# Side-chain substitutions in a minibinder against a Pseudothermotoga cupin

The target was a Cupin 2 conserved barrel domain protein from Pseudothermotoga.

Target sequence: MLQNQVCATGKLNVGGVYMIYDMNSAKIVVKNEAVDARKIYEKHVVVAHISIQPNKVLEKHSSDTDALMYVLEGKAKVTINDQTVLLSKDQIVEFPKNVMHEIENIGNDVLRILVFKYPEE

Starting minibinder sequence: ESAEALYERFAAVARRLMEEERYTAEEALAELRRRMREEGMSEEEVRELGRQLLAAVIWAYMDIEFRRDREERRQ

Predicted complex (target, then binder):
Amino acid sequence: MLQNQVCATGKLNVGGVYMIYDMNSAKIVVKNEAVDARKIYEKHVVVAHISIQPNKVLEKHSSDTDALMYVLEGKAKVTINDQTVLLSKDQIVEFPKNVMHEIENIGNDVLRILVFKYPEE
Amino acid sequence: ESAEALYERFAAVARRLMEEERYTAEEALAELRRRMREEGMSEEEVRELGRQLLAAVIWAYMDIEFRRDREERRQ
């Protein structure tokens, strides 16, 4: 007998009106001992979840699209074009397009962040 | 070749692999490591340069896919 109601990685809604997106269904971009980066949602906006282990760094880089970084857990040191800010849970920083930035986990626990990429106007 | 030039050369390779040949970020990183070894880099050098390139590859991959998704919706 088929059971189509709920599975471990997501939920089938019996009304069919919305979908749940979570880490179990997320597409892995990169996963290694230092970093786990996944796309949880990718329709009109991209929502990526990135975990960074203690004292690890996502080295300086830039992007041709604007982004927001939201801290879910942990402590981050973020450098944007030579200016440094410290972030913790529930804070957001903007990454302007074409500006170099770097993200370091300065805490003793995992740093978990969401990165949102969205269309230009 | 300077360290900066070396980084930029491998970053450019990863971008071409992902954009032109549809590599995933993990496939691109694996191919970069293979090419680093072909150039005679030690395992420590391969690991360190790969670490330095990680963020650039992740973001480039997401940018490339995001652009493609928007272009496909316009058609």

Nothing was tested in the laboratory: all structures and effects on binding are computational predictions.

## Trial 1: Leu54Lys

In the starting design, which served as the first template, Leu54 of helix 3 rested against the target's Val30 and Val35. On this prediction, Leu54Lys would make binding much weaker. The variant could not be placed reliably on the target, probably because a charged side chain suits a patch of valines poorly.

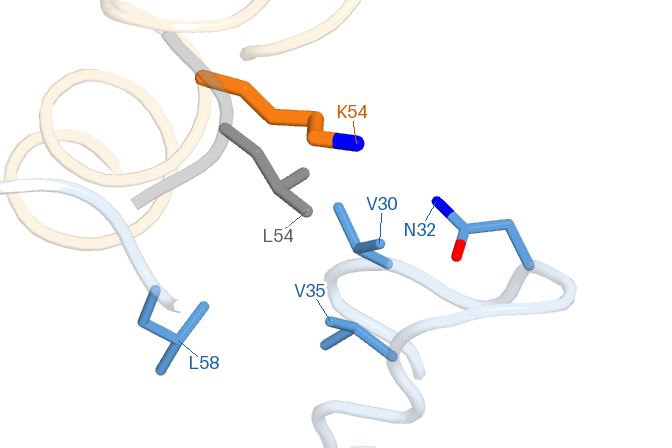
Leu54Lys near the target's Val30, Asn32, Val35 and Leu58, with the old side chain gray, the new one orange and target residues blue. Only one of the repeated predictions is pictured each time, with dashes for its possible hydrogen bonds; the text counts only contacts that most of the models share.

## Trial 2: Glu65Ala

Glu65, in helix 3, formed a salt bridge with the target's Lys39 while lying near its like-charged Glu42. Relative to the template, Glu65Ala seemed to disfavor complex formation in the model. Alanine only grazed Lys39, and the binder's Asp63 lost a hydrogen bond to the backbone of target Asp64. The salt bridge was apparently worth more than the repulsion cost.

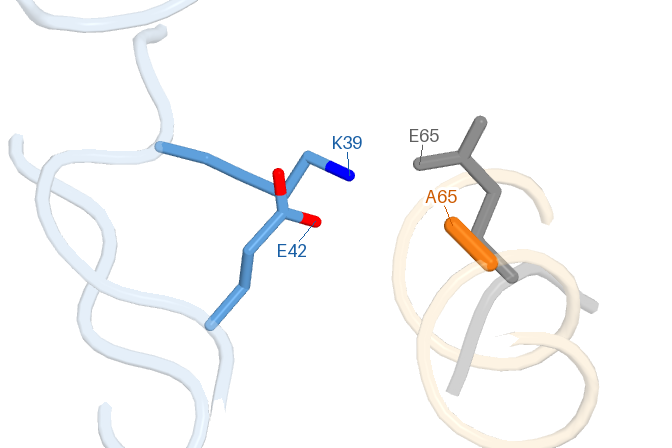
Glu65Ala beside the target's Lys39 and Glu42.

## Trial 3: Glu26Trp

Glu26, in helix 2, lay against the target's Val30 and hydrogen-bonded to the backbone of its Lys31. The predicted effect of Glu26Trp was a sharp reduction in binding. No dependable complex emerged, perhaps because the indole ring could not reproduce the hydrogen bond to this strand.

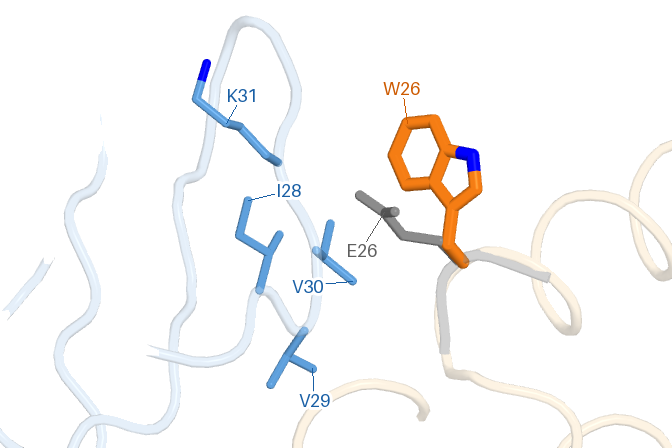
Glu26Trp beside target residues Ile28 to Lys31.

## Trial 4: Ala25Asp, Ala55Met and Asp63Ile

Ala25 of helix 2 touched the target's Val29, and Ala55 of helix 3 its Leu58 and His61. Asp63 hydrogen-bonded to the target's Ser63–Thr65 loop and paired with its Lys117. Together, these mutations within the binding region strongly disfavored predicted binding, leaving the binder's position uncertain. Charge beside a valine, crowding at position 55 and loss of the polar network were all plausible but inseparable causes.

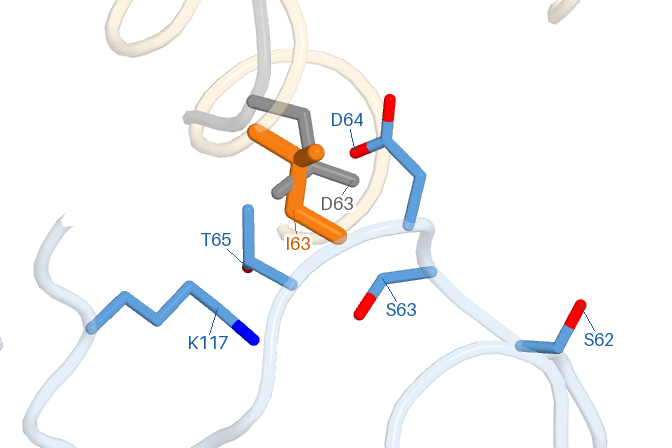
Asp63Ile among the target's Ser62, Ser63, Asp64, Thr65 and Lys117.

## Trial 5: Ala56Gln

Ala56, in helix 3, scarcely reached the target's His61. On this prediction, Ala56Gln would make binding stronger, and the variant became the template. Glutamine lay against His61 and hydrogen-bonded to the backbone of target Ser62. Its length and amide group probably let it engage a loop that alanine could not, outweighing the loss of binder Leu29's contact with target Val30 and binder Asp63's bond to target Thr65.

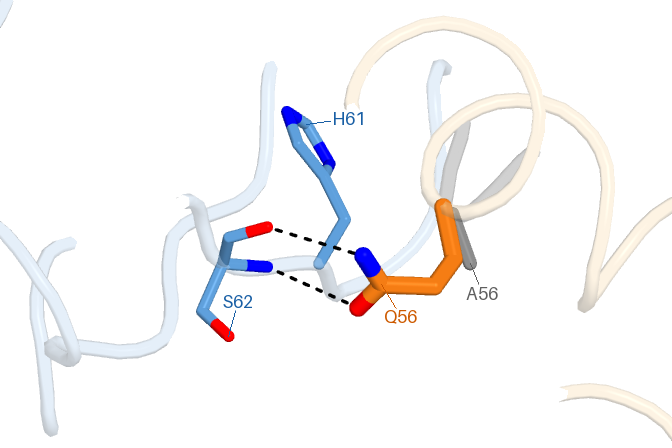
Ala56Gln beside the target's His61 and Ser62.

## Trial 6: Leu54Ile

Leu54 still contacted the target's Val30 and Val35. Relative to the template, Leu54Ile seemed to disfavor the modelled complex. Isoleucine merely brushed the target's Val30 and Asn32, and the binder's Glu65 lost a salt bridge that it now made with target Lys27. Since the two isomers differ mainly in where they branch, shape evidently mattered alongside hydrophobicity.

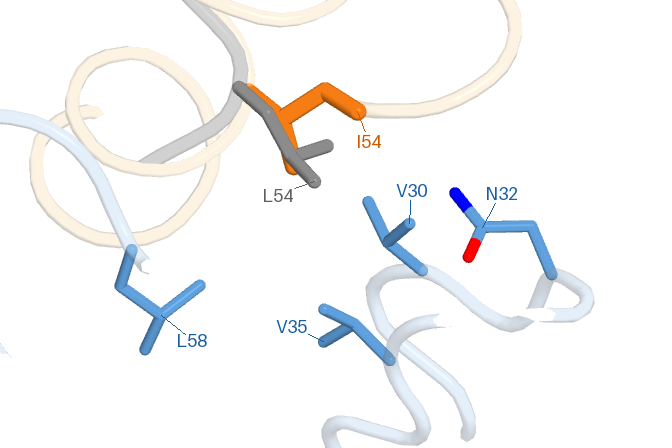
Leu54Ile near the target's Val30, Asn32, Val35 and Leu58.

## Trial 7: Leu54Phe, Ala55Val and Asp69Ile

Leu54 met the target's two valines and Ala55 its Leu58 and His61, while Asp69, late in helix 3, grazed its Glu42. The combination reduced computed binding. Phe54 kept only Val30, although Val55 added target Glu59 and Ile69 settled against Glu42. The binder's Glu26 lost its hold on target Val30 and Lys31, and its Tyr7 a hydrogen bond to the backbone of target Lys60. The larger side chains may have shifted the binder, but no single mutation could be blamed.

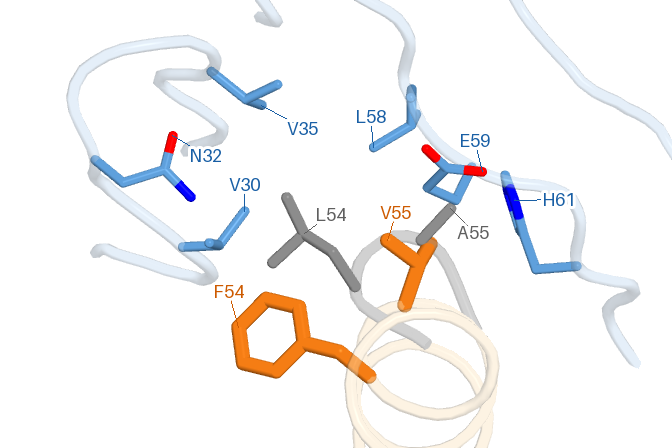
Ala55Val and Leu54Phe near the target's Val30, Val35, Leu58, Glu59 and His61.

## Trial 8: Ala55Phe

The methyl group of Ala55 sat against the target's Leu58 and His61. At this point in the binding region, Ala55Phe was predicted to disfavor binding strongly. The model found no trustworthy arrangement, suggesting that the helix approached too closely to admit a ring.

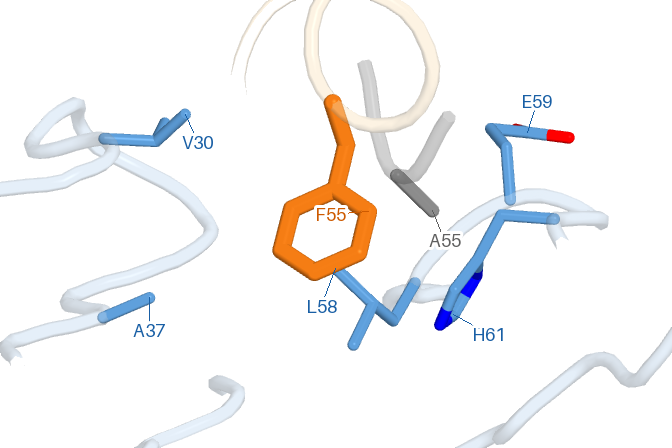
Ala55Phe near the target's Val30, Ala37, Leu58, Glu59 and His61.

## Trial 9: Glu26Ala, Ala55Lys and Gln56Phe

Glu26 and Gln56 hydrogen-bonded to the target backbone at Lys31 and Ser62, respectively, and Ala55 adjoined target Leu58 and His61. On this prediction, the three mutations would make binding far weaker. The complex was poorly defined. Removing two hydrogen-bonding side chains and forcing lysine into a tight space could each have contributed.

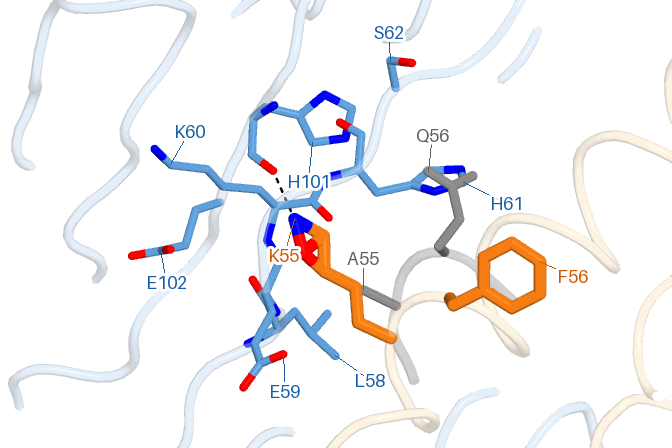
Ala55Lys and Gln56Phe beside target residues Leu58 to Ser62, His101 and Glu102.

## Trial 10: Gln52Glu, Ala55Val and Tyr61Phe

In helix 3, Gln52 lightly touched the target's Glu59 and Lys60, and Ala55 met its Leu58 and His61. Tyr61 rested on target Val29 and hydrogen-bonded to target Lys27. Relative to the template, this set seemed to disfavor complex formation strongly, with no reliable placement predicted. Possible causes included a new negative charge near target Glu59, added bulk at position 55 and loss of the tyrosine hydroxyl.

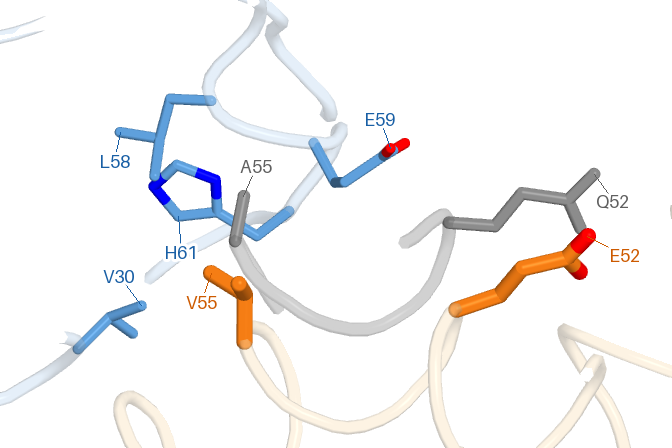
Ala55Val and Gln52Glu near the target's Val30, Leu58, Glu59 and His61.

## Trial 11: Phe66Tyr

Phe66, in helix 3, nestled among the target's Val46, Thr65, Lys117, Tyr118 and Pro119. Phe66Tyr lowered predicted binding. Tyrosine reached target His44 and hydrogen-bonded to its backbone, keeping Val46 and Pro119 but leaving the other three. The binder's Glu65 also lost its salt bridge to target Lys27. Accommodating the hydroxyl may have drawn the ring out of its seat.

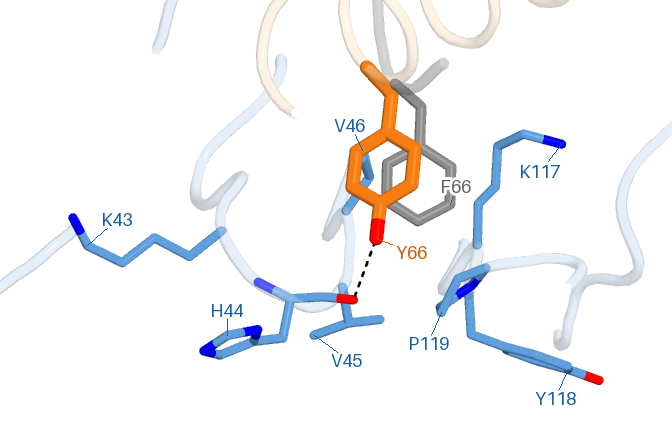
Phe66Tyr among target residues Lys43 to Val46 and Lys117 to Pro119.

## Trial 12: Ala55Ser

Ala55 made nonpolar contact with the target's Leu58 and His61. Within the binding region, Ala55Ser disfavored binding in the model. Serine hydrogen-bonded to the backbone of target Glu59 but left His61. The binder's Gln56 exchanged its packing on His61 and its bond to target Ser62 for a hydrogen bond to His61, and its Tyr7 let go of target Lys60. Even a small hydroxyl apparently disturbed the fit along this loop.

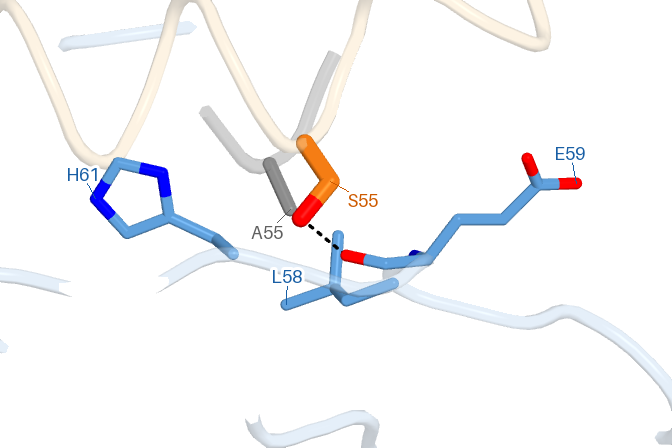
Ala55Ser beside the target's Leu58, Glu59 and His61.

## Trial 13: Glu26Gln, Leu54Phe and Tyr61Trp

Glu26 engaged the target's Val30 and Lys31, Leu54 its Val30 and Val35, and Tyr61 its Lys27 and Val29. On this prediction, the combined mutations would make binding much weaker. Phe54 additionally reached target Leu58, but Gln26 and Trp61 kept their packing without the hydrogen bonds. The binder's Ile58 and Met62 lost target Ala37 and Ala48, respectively, so the larger rings may have lifted helix 3.

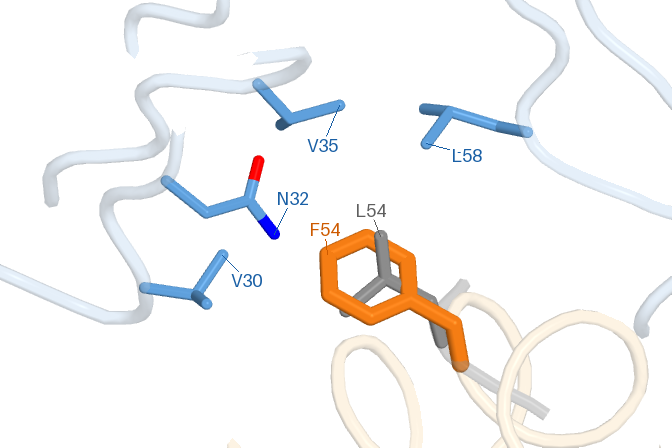
Leu54Phe near the target's Val30, Asn32, Val35 and Leu58.

## Trial 14: Ala25Phe

Ala25 lay against the target's Val29. Relative to the template, Ala25Phe seemed to disfavor the predicted complex severely. No convincing binding mode was obtained, and helix 2 probably ran too near this strand for so large a side chain.

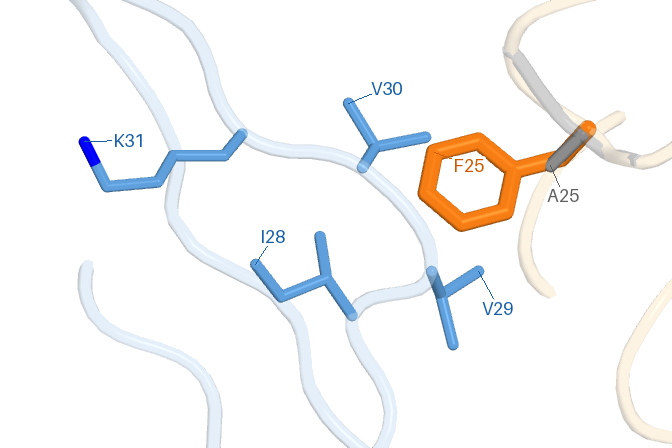
Ala25Phe, laid onto the template's pose, beside target residues Ile28 to Lys31.

## Trial 15: Arg70Tyr

Arg70, near the end of helix 3, leaned on the target's Pro119. The computed effect of Arg70Tyr was to reduce binding. Tyrosine made no lasting contact with the target, perhaps because its rigid ring could not follow the path of the flexible arginine.

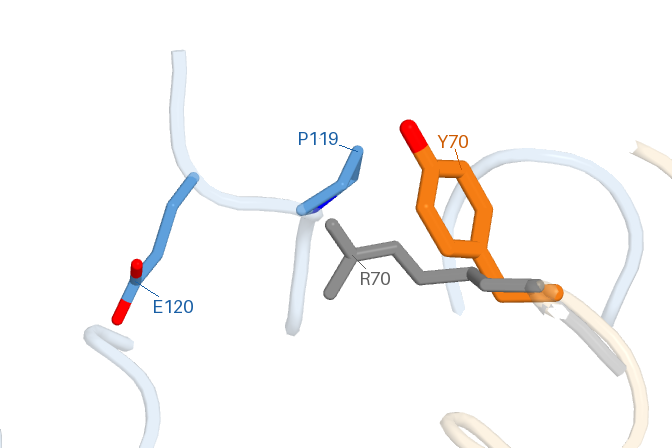
Arg70Tyr near the target's Pro119 and Glu120.

## Trial 16: Asp69Tyr

Asp69 made only glancing contact with the target's Glu42. At this edge of the binding region, Asp69Tyr favored predicted binding and was carried into the template. Tyrosine lay against target Lys43, and the backbone of binder Phe66 gained a hydrogen bond to Glu42. The gain probably came from pairing a ring with the lysine's hydrocarbon chain while removing an acid from beside another acid.

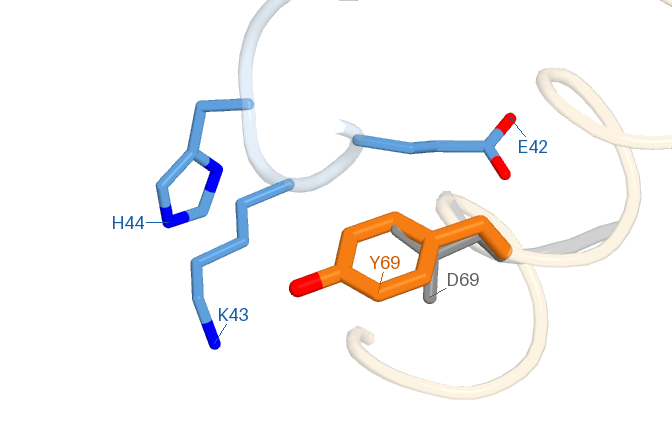
Asp69Tyr beside the target's Glu42, Lys43 and His44.

## Trial 17: Glu26Tyr, Trp59His and Tyr61Ser

Trp59, midway along helix 3, contacted the target's Ile50, Leu58, His61 and Val115, while Glu26 and Tyr61 held its Lys27–Lys31 strand. On this prediction, the three mutations would make binding weaker. His59 kept target His61 and hydrogen-bonded to target Lys117, giving up the aliphatic contacts. Tyr26 and Ser61 only skimmed target Val29. The loosened grip on that strand was a plausible cause, though not an isolated one.

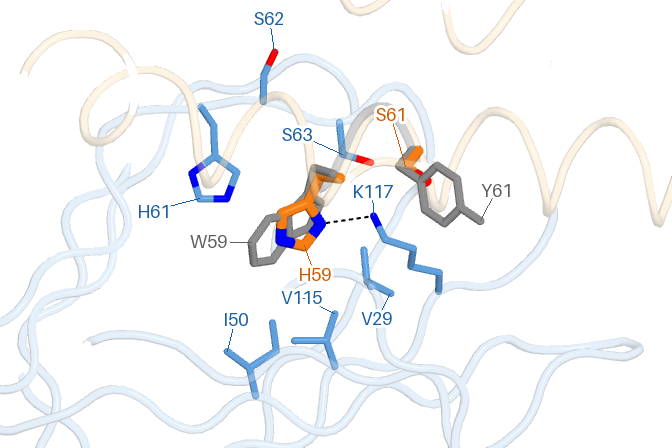
Trp59His and Tyr61Ser near the target's Val29, Ile50, His61, Val115 and Lys117.

## Trial 18: Trp59Tyr, Tyr61Glu and Asp63Gln

Trp59 occupied its largely hydrophobic site, and Tyr61 met the target's Lys27 and Val29. Asp63 bonded to the target's Ser63, Asp64 and Lys117. Relative to the template, the set seemed to disfavor complex formation greatly, and the predicted placement was unreliable. Removing the ring beside Val29 and the charge facing Lys117 may both have contributed.

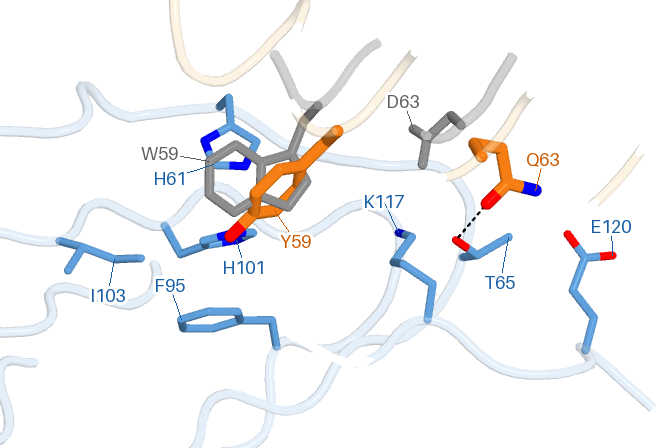
Trp59Tyr and Asp63Gln near the target's His61, Thr65, Phe95, Ile103 and Lys117.

## Trial 19: Gln52Leu, Trp59Glu and Phe66His

Gln52 just reached the target's Glu59, and Trp59 contacted its Ile50, Leu58, His61 and Val115. Phe66 lay among target residues His44 to Val46 and Lys117 to Pro119, with a backbone bond to Glu42. Together the mutations boosted predicted binding, and all were retained. Leu52 rested against target Glu59. The binder's new Glu59 met target His61 and Ser63 and formed a salt bridge with target Lys117. His66 contacted target Glu42, Val46 and Pro119 and hydrogen-bonded to the backbone of Lys43. These polar interactions may have offset the lost hydrophobic packing, but the credit could not be divided.

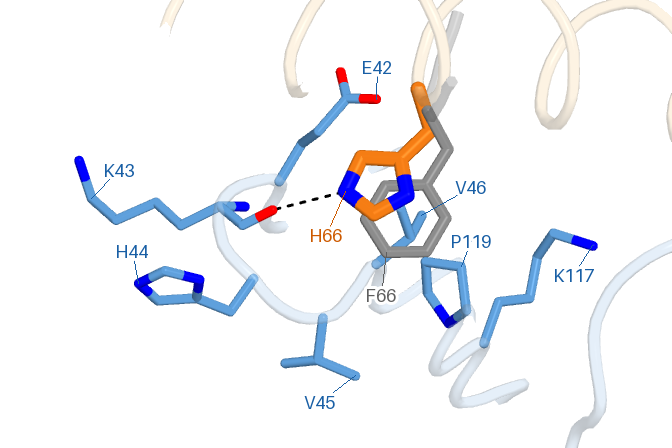
Phe66His among target residues Glu42 to Val46, Lys117 and Pro119.

## The final design and the target's preferences

The best design carried Gln52Leu, Ala56Gln, Trp59Glu, Phe66His and Asp69Tyr. Its interface was modelled with confidence, and it was predicted to bind far better than the starting design.

Final sequence: ESAEALYERFAAVARRLMEEERYTAEEALAELRRRMREEGMSEEEVRELGRLLLAQVIEAYMDIEHRRYREERRQ

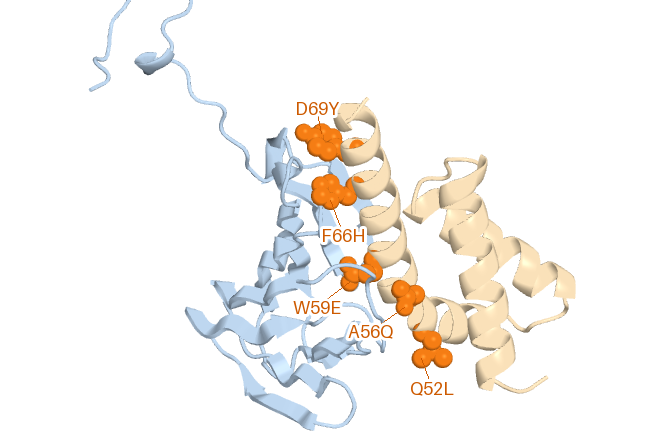
The final complex, with the target pale blue, the binder pale orange and side chains differing from the start shown as orange spheres.

The predictions favored an interface carried by helix 3 and supported by helix 2. Its nonpolar part placed the binder's Leu54 and Ile58 on the target's valine-rich strands and Met62 near target Ala48, although the last two were never varied. Alanine was preferred at binder positions 25 and 55, where space appeared scarce.

Around this core, the predictions favored polar side chains that reached specific target partners: Glu26 to the Lys31 backbone, Gln56 to the Ser62 backbone and Glu65 to a lysine. Tyr61, bonded to target Lys27, and Asp63, paired with target Lys117, also appeared useful, but were changed only in combinations. Near the helix end, Tyr69 suited target Lys43 and Arg70 suited target Pro119. Leu52, Glu59 and His66 were supported only as a group.

The changes to avoid, on these predictions, were charge or altered branching at binder position 54, bulk at 25 or 55, a hydroxyl at 55, tyrosine at 66 or 70, and removal of the glutamates at 26 or 65. A new hydrogen bond was not sufficient in itself, since Ser55 and Tyr66 each made one while displacing existing contacts.